# Nanobody recognition of an RlpA-like barrel

The target is a bacterial RlpA-like protein double-psi beta-barrel domain-containing protein.

Target sequence: MTKSTLVLATAALFLGASATQSQAQSRSGRAAYNLPSRHMTTAARYEPIGSILKVTNPHTGKTITVRVDGRGPYNGNRILDLSTGSFKALYGSLGRGVGPVKYTVIKRGK

Starting nanobody, numbered sequentially along the chain: EVQLVESGGGLVQAGGSLRLSCVASGINISARDMAWYRQPPGNERDWVATISGGPTDYADSVKGRFTVSRDNAKNTLYLQMNSLEPEDTATYYCWDYDNRIWGQGTLVTVSS

Structure prediction before any mutation:
């Protein structure tokens, strides 16, 4: 009965894993750009104004944080319309026009 | 070529109303994702509203005062602005999501 330490370690692992991962929302699609701004912002198809998104280029793993300051587009498979500053940070330049993207929601707006 | 041309801007007293137009050529605007943005003097361009084939979304600052609509026969997008306030002073721009183009803008000045 002196080996109770393994039981305590197991309980800590279960508590840590379940609470954090169940609340993240994630989406994949394509991103373009519209707003000529160095600010890290985007229009979003699914997320309300004020949402904070962790946005990833799935080809390179490059990740940025953006705030939702507009809504749309709603047709097709574009889910974000990034500021030019955000698009450059994510893809290196504007020349691509449209790129693959995924994101998770860090904070949902209202 | 695709073009968007905004018009209807001008000087109006606070509490007044104004209707902006965005005439499109080279595309058919029916059910298309389009938006109004505005740029107050000395500030960056801000989102105002988006219209699609479904519901229209509005920025909180204009909700209840502004209405977006379109006339498919005239290939024209409208922004009806009521209960105008001095903070609505801006150059207003039409945006087409599919072709990723802006209009040239129309200036609205709201005096107190």
């Amino acid at each position: 009965m002196t080996k109770s330490t393994l039981v305590l370690a197991t309980a800590a692992l279960f508590l840590g894993a379940s609470a954090t991962q169940s609340q993240a929302q994630s989406r994949s699609g394509r991103a373009a750009y519209n707003l000529p701004s160095r600010h890290m912002t985007t229009a979003a198809r699914y997320e309300p104004i004020g949402s904070i998104l962790k946005v990833t280029n799935p080809h390179t793993g490059k990740t940025i944080t953006v705030r939702v300051d507009g809504r749309g587009p709603y047709n097709g498979n574009r889910i974000l319309d990034l500021s030019t500053g955000s698009f450059k940070a994510l893809y290196g330049s504007l020349g691509r026009g449209v790129g693959p993207v995924k994101y998770t929601v860090i904070k949902r707006g209202k | 070529e695709v073009q968007l041309v905004e018009s209807g801007g001008g000087l109006v007293q606070a509490g007044g109303s104004l209707r902006l137009s965005c005439v499109a050529s080279g595309i058919n605007i029916s059910a298309r994702d389009m938006a109004w943005y505005r740029q107050p003097p000395g500030n960056e361009r801000d989102w105002v509203a988006t219209i699609s084939g479904g519901p229209t979304d509005y920025a909180d600052s204009v909700k209840g005062r502004f209405t977006v609509s379109r006339d498919n026969a005239k290939n024209t997008l409208y922004l009806q602005m009521n209960s105008l306030e001095p903070e609505d002073t801006a150059t207003y721009y039409c945006w087409d999501y599919d072709n990723r183009i802006w209009g040239q803008g129309t200036l609205v000045t709201v005096s107190s």

Every structure and binding effect described here is a computational prediction, not a measurement.

## Round 1: S52T/D98K/R100K

The starting nanobody is the first template, the best design so far. Its S52, in CDR2, rests against target Y74. In CDR3, D98 grazes target R78, while R100 contacts target A32 and hydrogen-bonds to Y33 and the G97 backbone.

Together, S52T/D98K/R100K are predicted to impair binding severely. The variant cannot be placed reliably on the target, and no single substitution can be blamed.

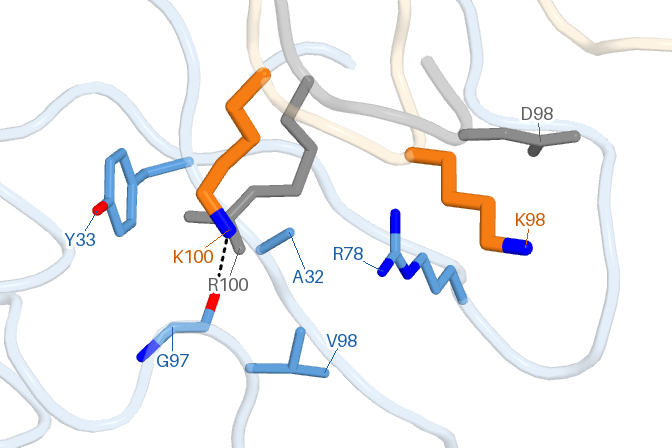
R100K and D98K near target A32, Y33, R78 and G97, with old side chains gray, new ones orange and target residues blue. Each close-up shows one of several predicted models, with close polar atoms joined by dashes; some don't hold up in repeat predictions, and the text doesn't count them.

## Round 2: D98R

Binder D98, lightly touching target R78, now becomes arginine. The variant scores below the template and has no dependable pose. Repulsion between the two arginines is a plausible cause.

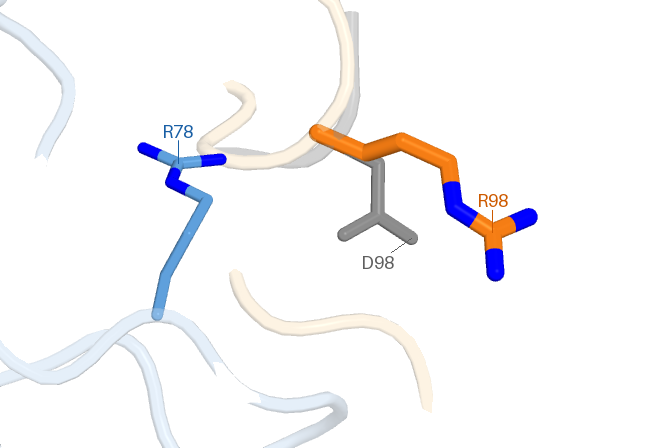
D98R beside target R78, overlaid on the template's pose.

## Round 3: D33A

Alanine replaces D33 of CDR1, which lies along target P73, Y74 and N75. The aspartate hydrogen-bonds to the backbone of Y74 and N75 and to the N75 side chain.

A large loss of binding is predicted, and the pose becomes uncertain. A methyl group cannot accept hydrogen bonds, so an anchor on this loop is probably lost.

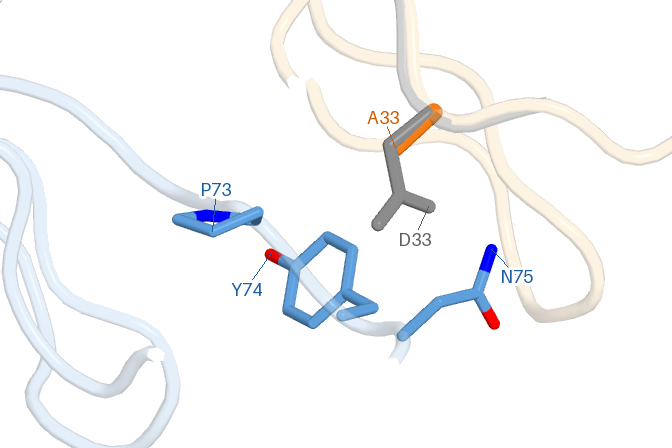
D33A with target P73, Y74 and N75, overlaid on the template's pose.

## Round 4: P55I

P55, a CDR2 residue without lasting target contact, changes to isoleucine. This is predicted to impair binding. No reliable complex emerges, and contacts do not explain the loss; a branched hydrophobic group may suit this loop poorly.

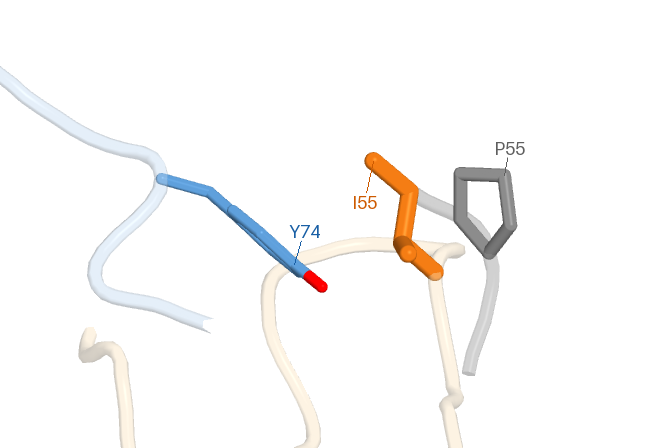
P55I near target Y74.

## Round 5: S52M

Methionine takes the place of binder S52, which sits against target Y74. The design scores far below the template, with no clear placement. The space beside the aromatic ring may be too tight for a longer side chain.

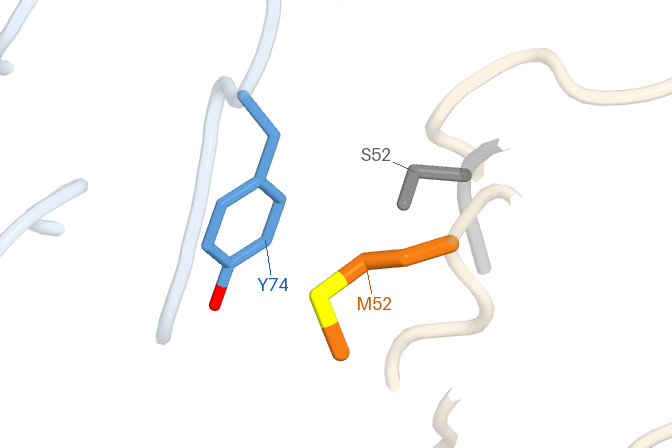
S52M beside target Y74.

## Round 6: W95E

W95 of CDR3, which leans on target N34, becomes glutamate. Predicted binding weakens, and the model settles on no trustworthy pose. One likely cost is burying a charge without a compensating partner.

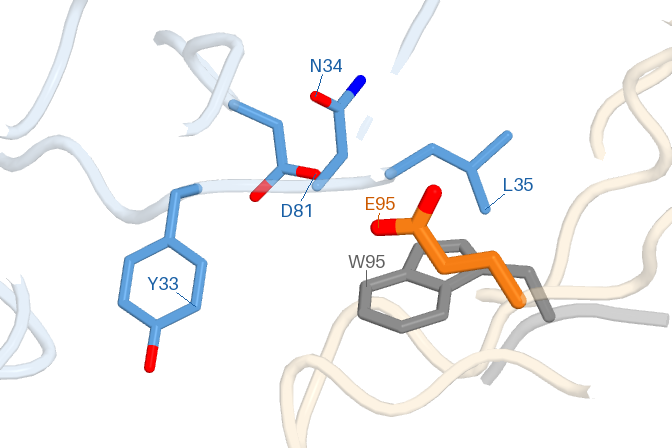
W95E among target Y33, N34, L35 and D81.

## Round 7: Y97R

Arginine replaces Y97 of CDR3. The tyrosine fits against target G72, P73 and D81, hydrogen-bonds to the R71 backbone, and uses its own backbone to bond to R78.

The variant scores below the template. R97 keeps those interactions and adds a salt bridge to target D81, but it brings positive charge close to target R78. Binder W102 also loses its packing and hydrogen bond with target N34. These costs apparently outweigh the new ion pair.

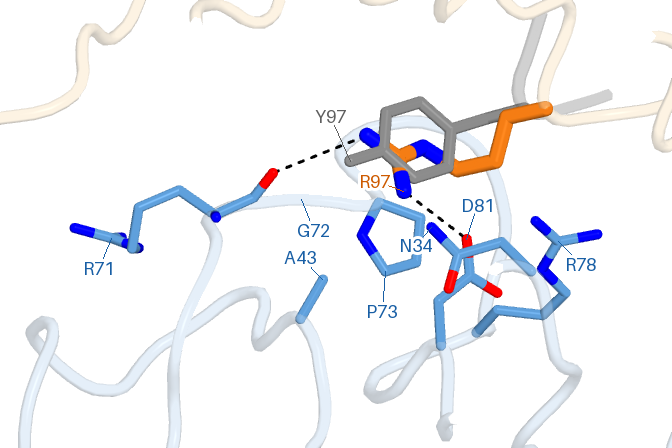
Y97R among target R71, G72, P73, R78 and D81.

## Round 8: N28T/R32K/P55K

Two substitutions fall in CDR1, where N28 has no persistent target contact and R32 only brushes target N75. The third replaces P55 of CDR2, which also lacks a steady partner.

The combination is predicted to improve binding and becomes the template. T28 and K32 engage the target no more than their predecessors, whereas K55 lies against target Y74. Lysine's methylene chain can cover an aromatic ring while its charge stays solvated, which may help, but the gain belongs to the three substitutions together.

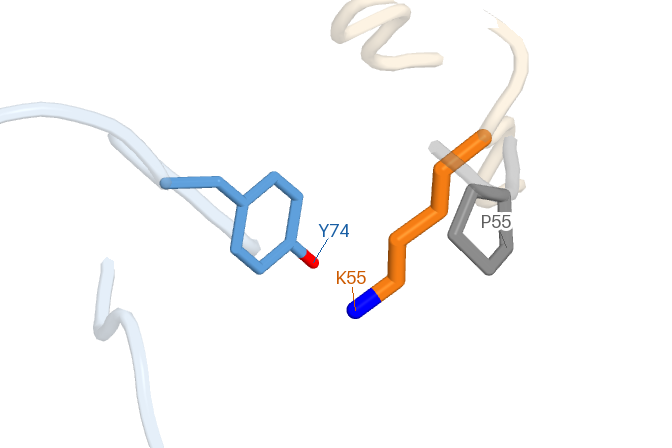
P55K beside target Y74.

## Round 9: D98R

Arginine is tried at binder position 98 in the new template, where D98 still skims target R78. It again scores below aspartate.

R98 makes only marginal contact with R78. Elsewhere, binder S52 gains a hydrogen bond to target N75, and binder D60 a salt bridge to target K110. A loss despite these additions is consistent with an unfavorable charge near R78.

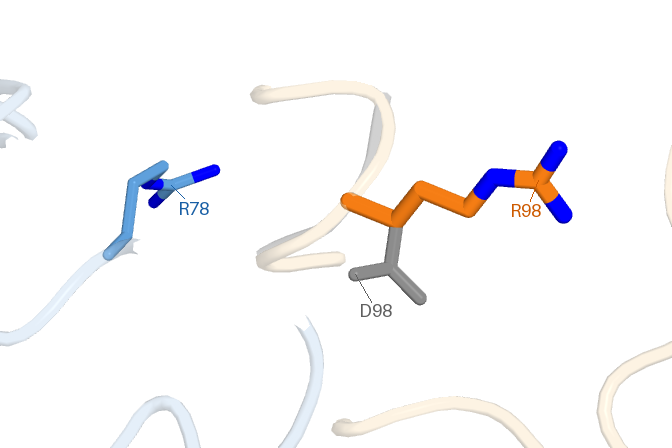
D98R next to target R78.

## Round 10: Y97M

Methionine replaces binder Y97, whose side chain meets target G72, P73 and D81 and bonds to the R71 backbone. The substitution is predicted to impair binding.

M97 retains G72, P73 and the backbone bond to R78, but gives up R71 and D81. Binder D33 loses contact with target P73, and K55 with Y74, although binder D98 gains a hydrogen bond to N75. The site seems to favor a rigid ring with a polar tip.

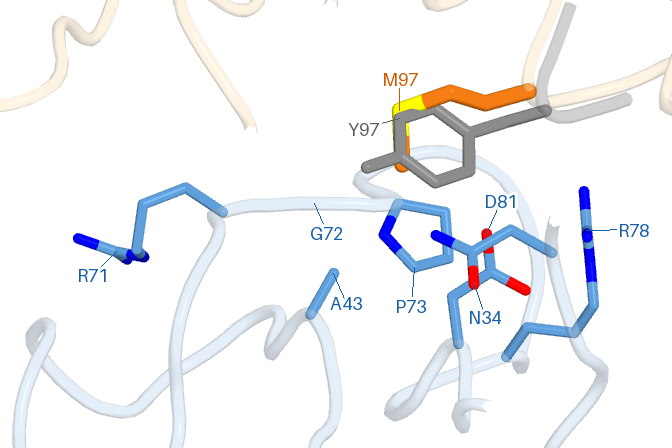
Y97M among target R71, G72, P73, R78 and D81.

## Round 11: R100P

Binder R100 becomes proline. In this template the arginine touches target A32 and G97, hydrogen-bonds to the G97 backbone, and sits near the like charge of R78.

The result falls far below the template, without a credible pose. Proline has neither arginine's reach nor its hydrogen-bond donors, and it may also distort CDR3.

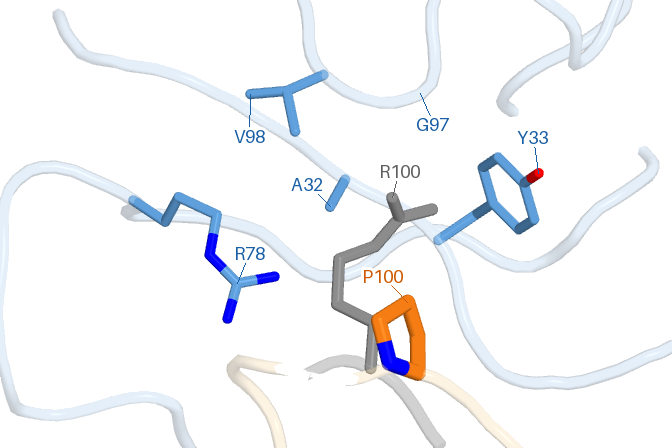
R100P near target A32, Y33, R78 and G97, overlaid on the template's pose.

## Round 12: D33Y

Tyrosine replaces binder D33, the hydrogen-bond partner of target Y74 and N75. Predicted binding drops sharply, and no convincing complex forms. The bulky ring probably cannot reproduce a compact carboxylate's fit against the target backbone.

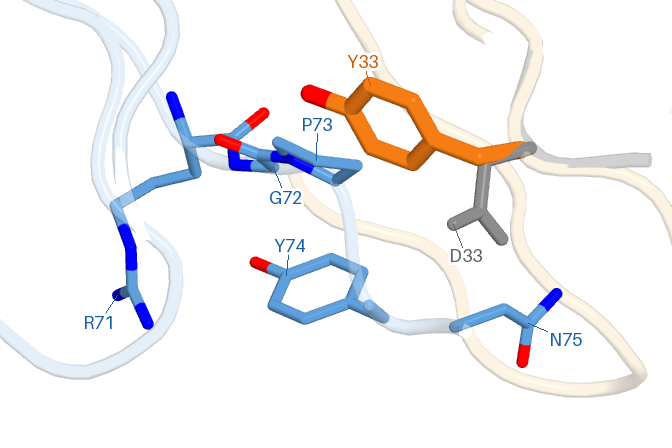
D33Y along target R71 to N75, overlaid on the template's pose.

## Round 13: T50D

T50 of CDR2, which touches target Y74 and hydrogen-bonds to the R71 backbone, changes to aspartate. This is predicted to impair binding greatly, leaving the placement unresolved. If threonine donates its hydrogen bond to a backbone carbonyl, a carboxylate would face that oxygen with nothing to donate.

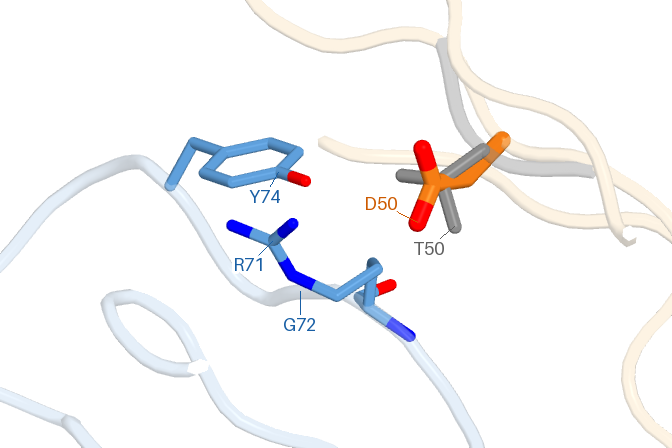
T50D near target R71, G72 and Y74, overlaid on the template's pose.

## Round 14: D33V

Valine now stands in for binder D33 against target P73, Y74 and N75. The variant scores far below the template and lacks a reliable pose. Since alanine, tyrosine and valine all fare badly, aspartate's polar bonding likely matters more than its size.

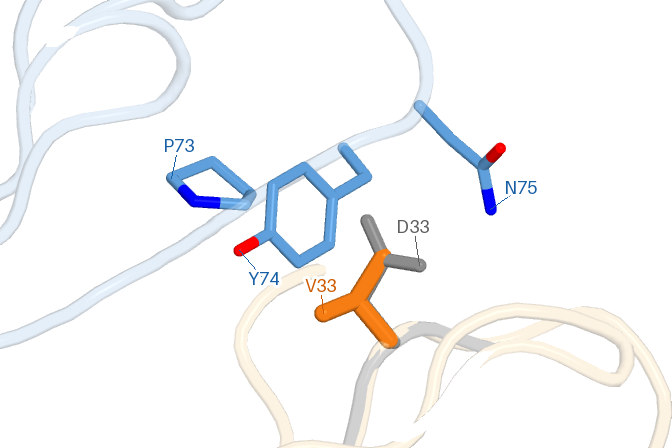
D33V with target P73, Y74 and N75, overlaid on the template's pose.

## Round 15: S52G

Glycine removes the side chain of binder S52, which abuts target Y74. The design scores above the template and replaces it.

G52 has little contact with Y74, but binder T50 now also nestles against target R71. Given the loss with methionine, less bulk or greater backbone freedom may let CDR2 settle more closely.

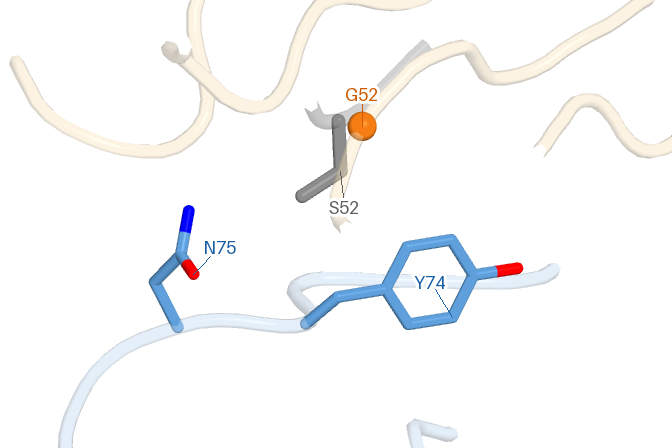
S52G near target Y74 and N75.

## Round 16: W95L

Leucine replaces binder W95, the neighbor of target N34. The substitution is predicted to improve binding and is carried forward.

L95 still meets N34. Binder R100 trades its contact with target A32 for one with N34, and framework Y37 loses its hydrogen bond to N34. These exchanges do not clearly explain the gain. A smaller nonpolar group may fit more easily than tryptophan while avoiding glutamate's charge.

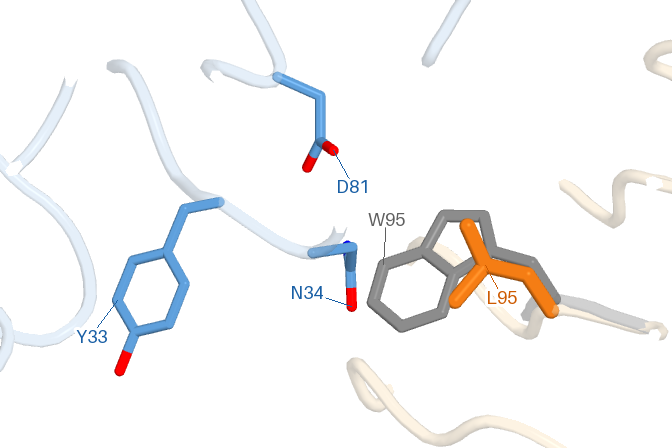
W95L near target Y33, N34 and D81.

## Round 17: K55Q

Binder K55, lying against target Y74 and near the positive charge of R71, becomes glutamine. The variant scores about level with the template, which keeps K55.

Q55 preserves the Y74 contact without the like-charge pairing, while binder R100 loses touch with target N34. A positive charge therefore seems unnecessary at position 55.

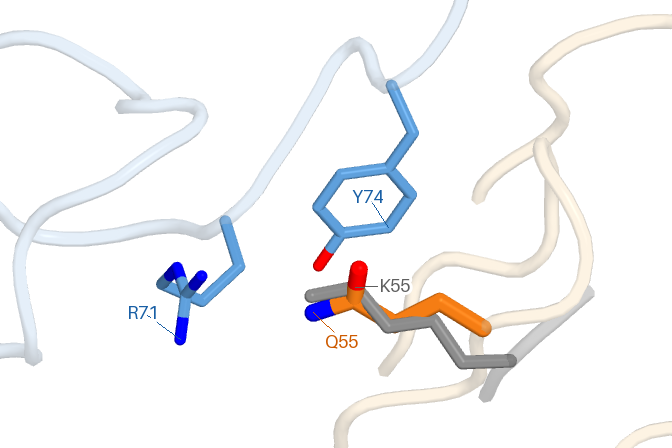
K55Q near target R71 and Y74.

## The resulting design

The best design carries N28T/R32K/S52G/P55K/W95L. It scores far above the starting nanobody, and its interface is modelled with confidence.

Final sequence: EVQLVESGGGLVQAGGSLRLSCVASGITISAKDMAWYRQPPGNERDWVATIGGGKTDYADSVKGRFTVSRDNAKNTLYLQMNSLEPEDTATYYCLDYDNRIWGQGTLVTVSS

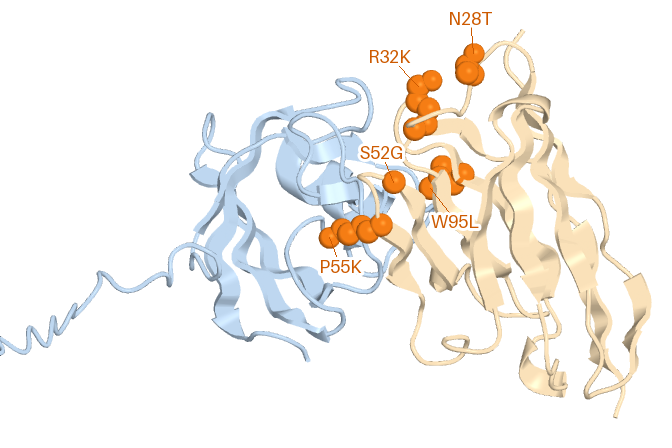
The final complex, with the target pale blue, the binder pale orange and side chains that differ from the start as orange spheres.

## What this target wants from a binder

The predictions favor a binder that hydrogen-bonds to the backbone of the target loop from R71 to N75. Aspartate at binder position 33, threonine at 50 and tyrosine at 97 do this, and each scores above every replacement tried. Arginine at 100 adds a bond to the target G97 backbone, and aspartate at 98 forms a salt bridge with target R78 in the final model.

Around target Y74, the models prefer glycine at binder position 52 and accept a long polar side chain, lysine or glutamine, at 55. Beside target N34, they prefer leucine at 95. Binder A31 and D57 and framework residues Y37, E44, R45, W47 and W102 complete the interface, although their preferences are untested.

The changes to avoid, by these predictions, are bulk at 52, isoleucine at 55, negative charge at 50 or 95, arginine at 97 or 98, proline at 100, and loss of the polar group at 33 or 97. An added salt bridge does not by itself make predicted binding stronger.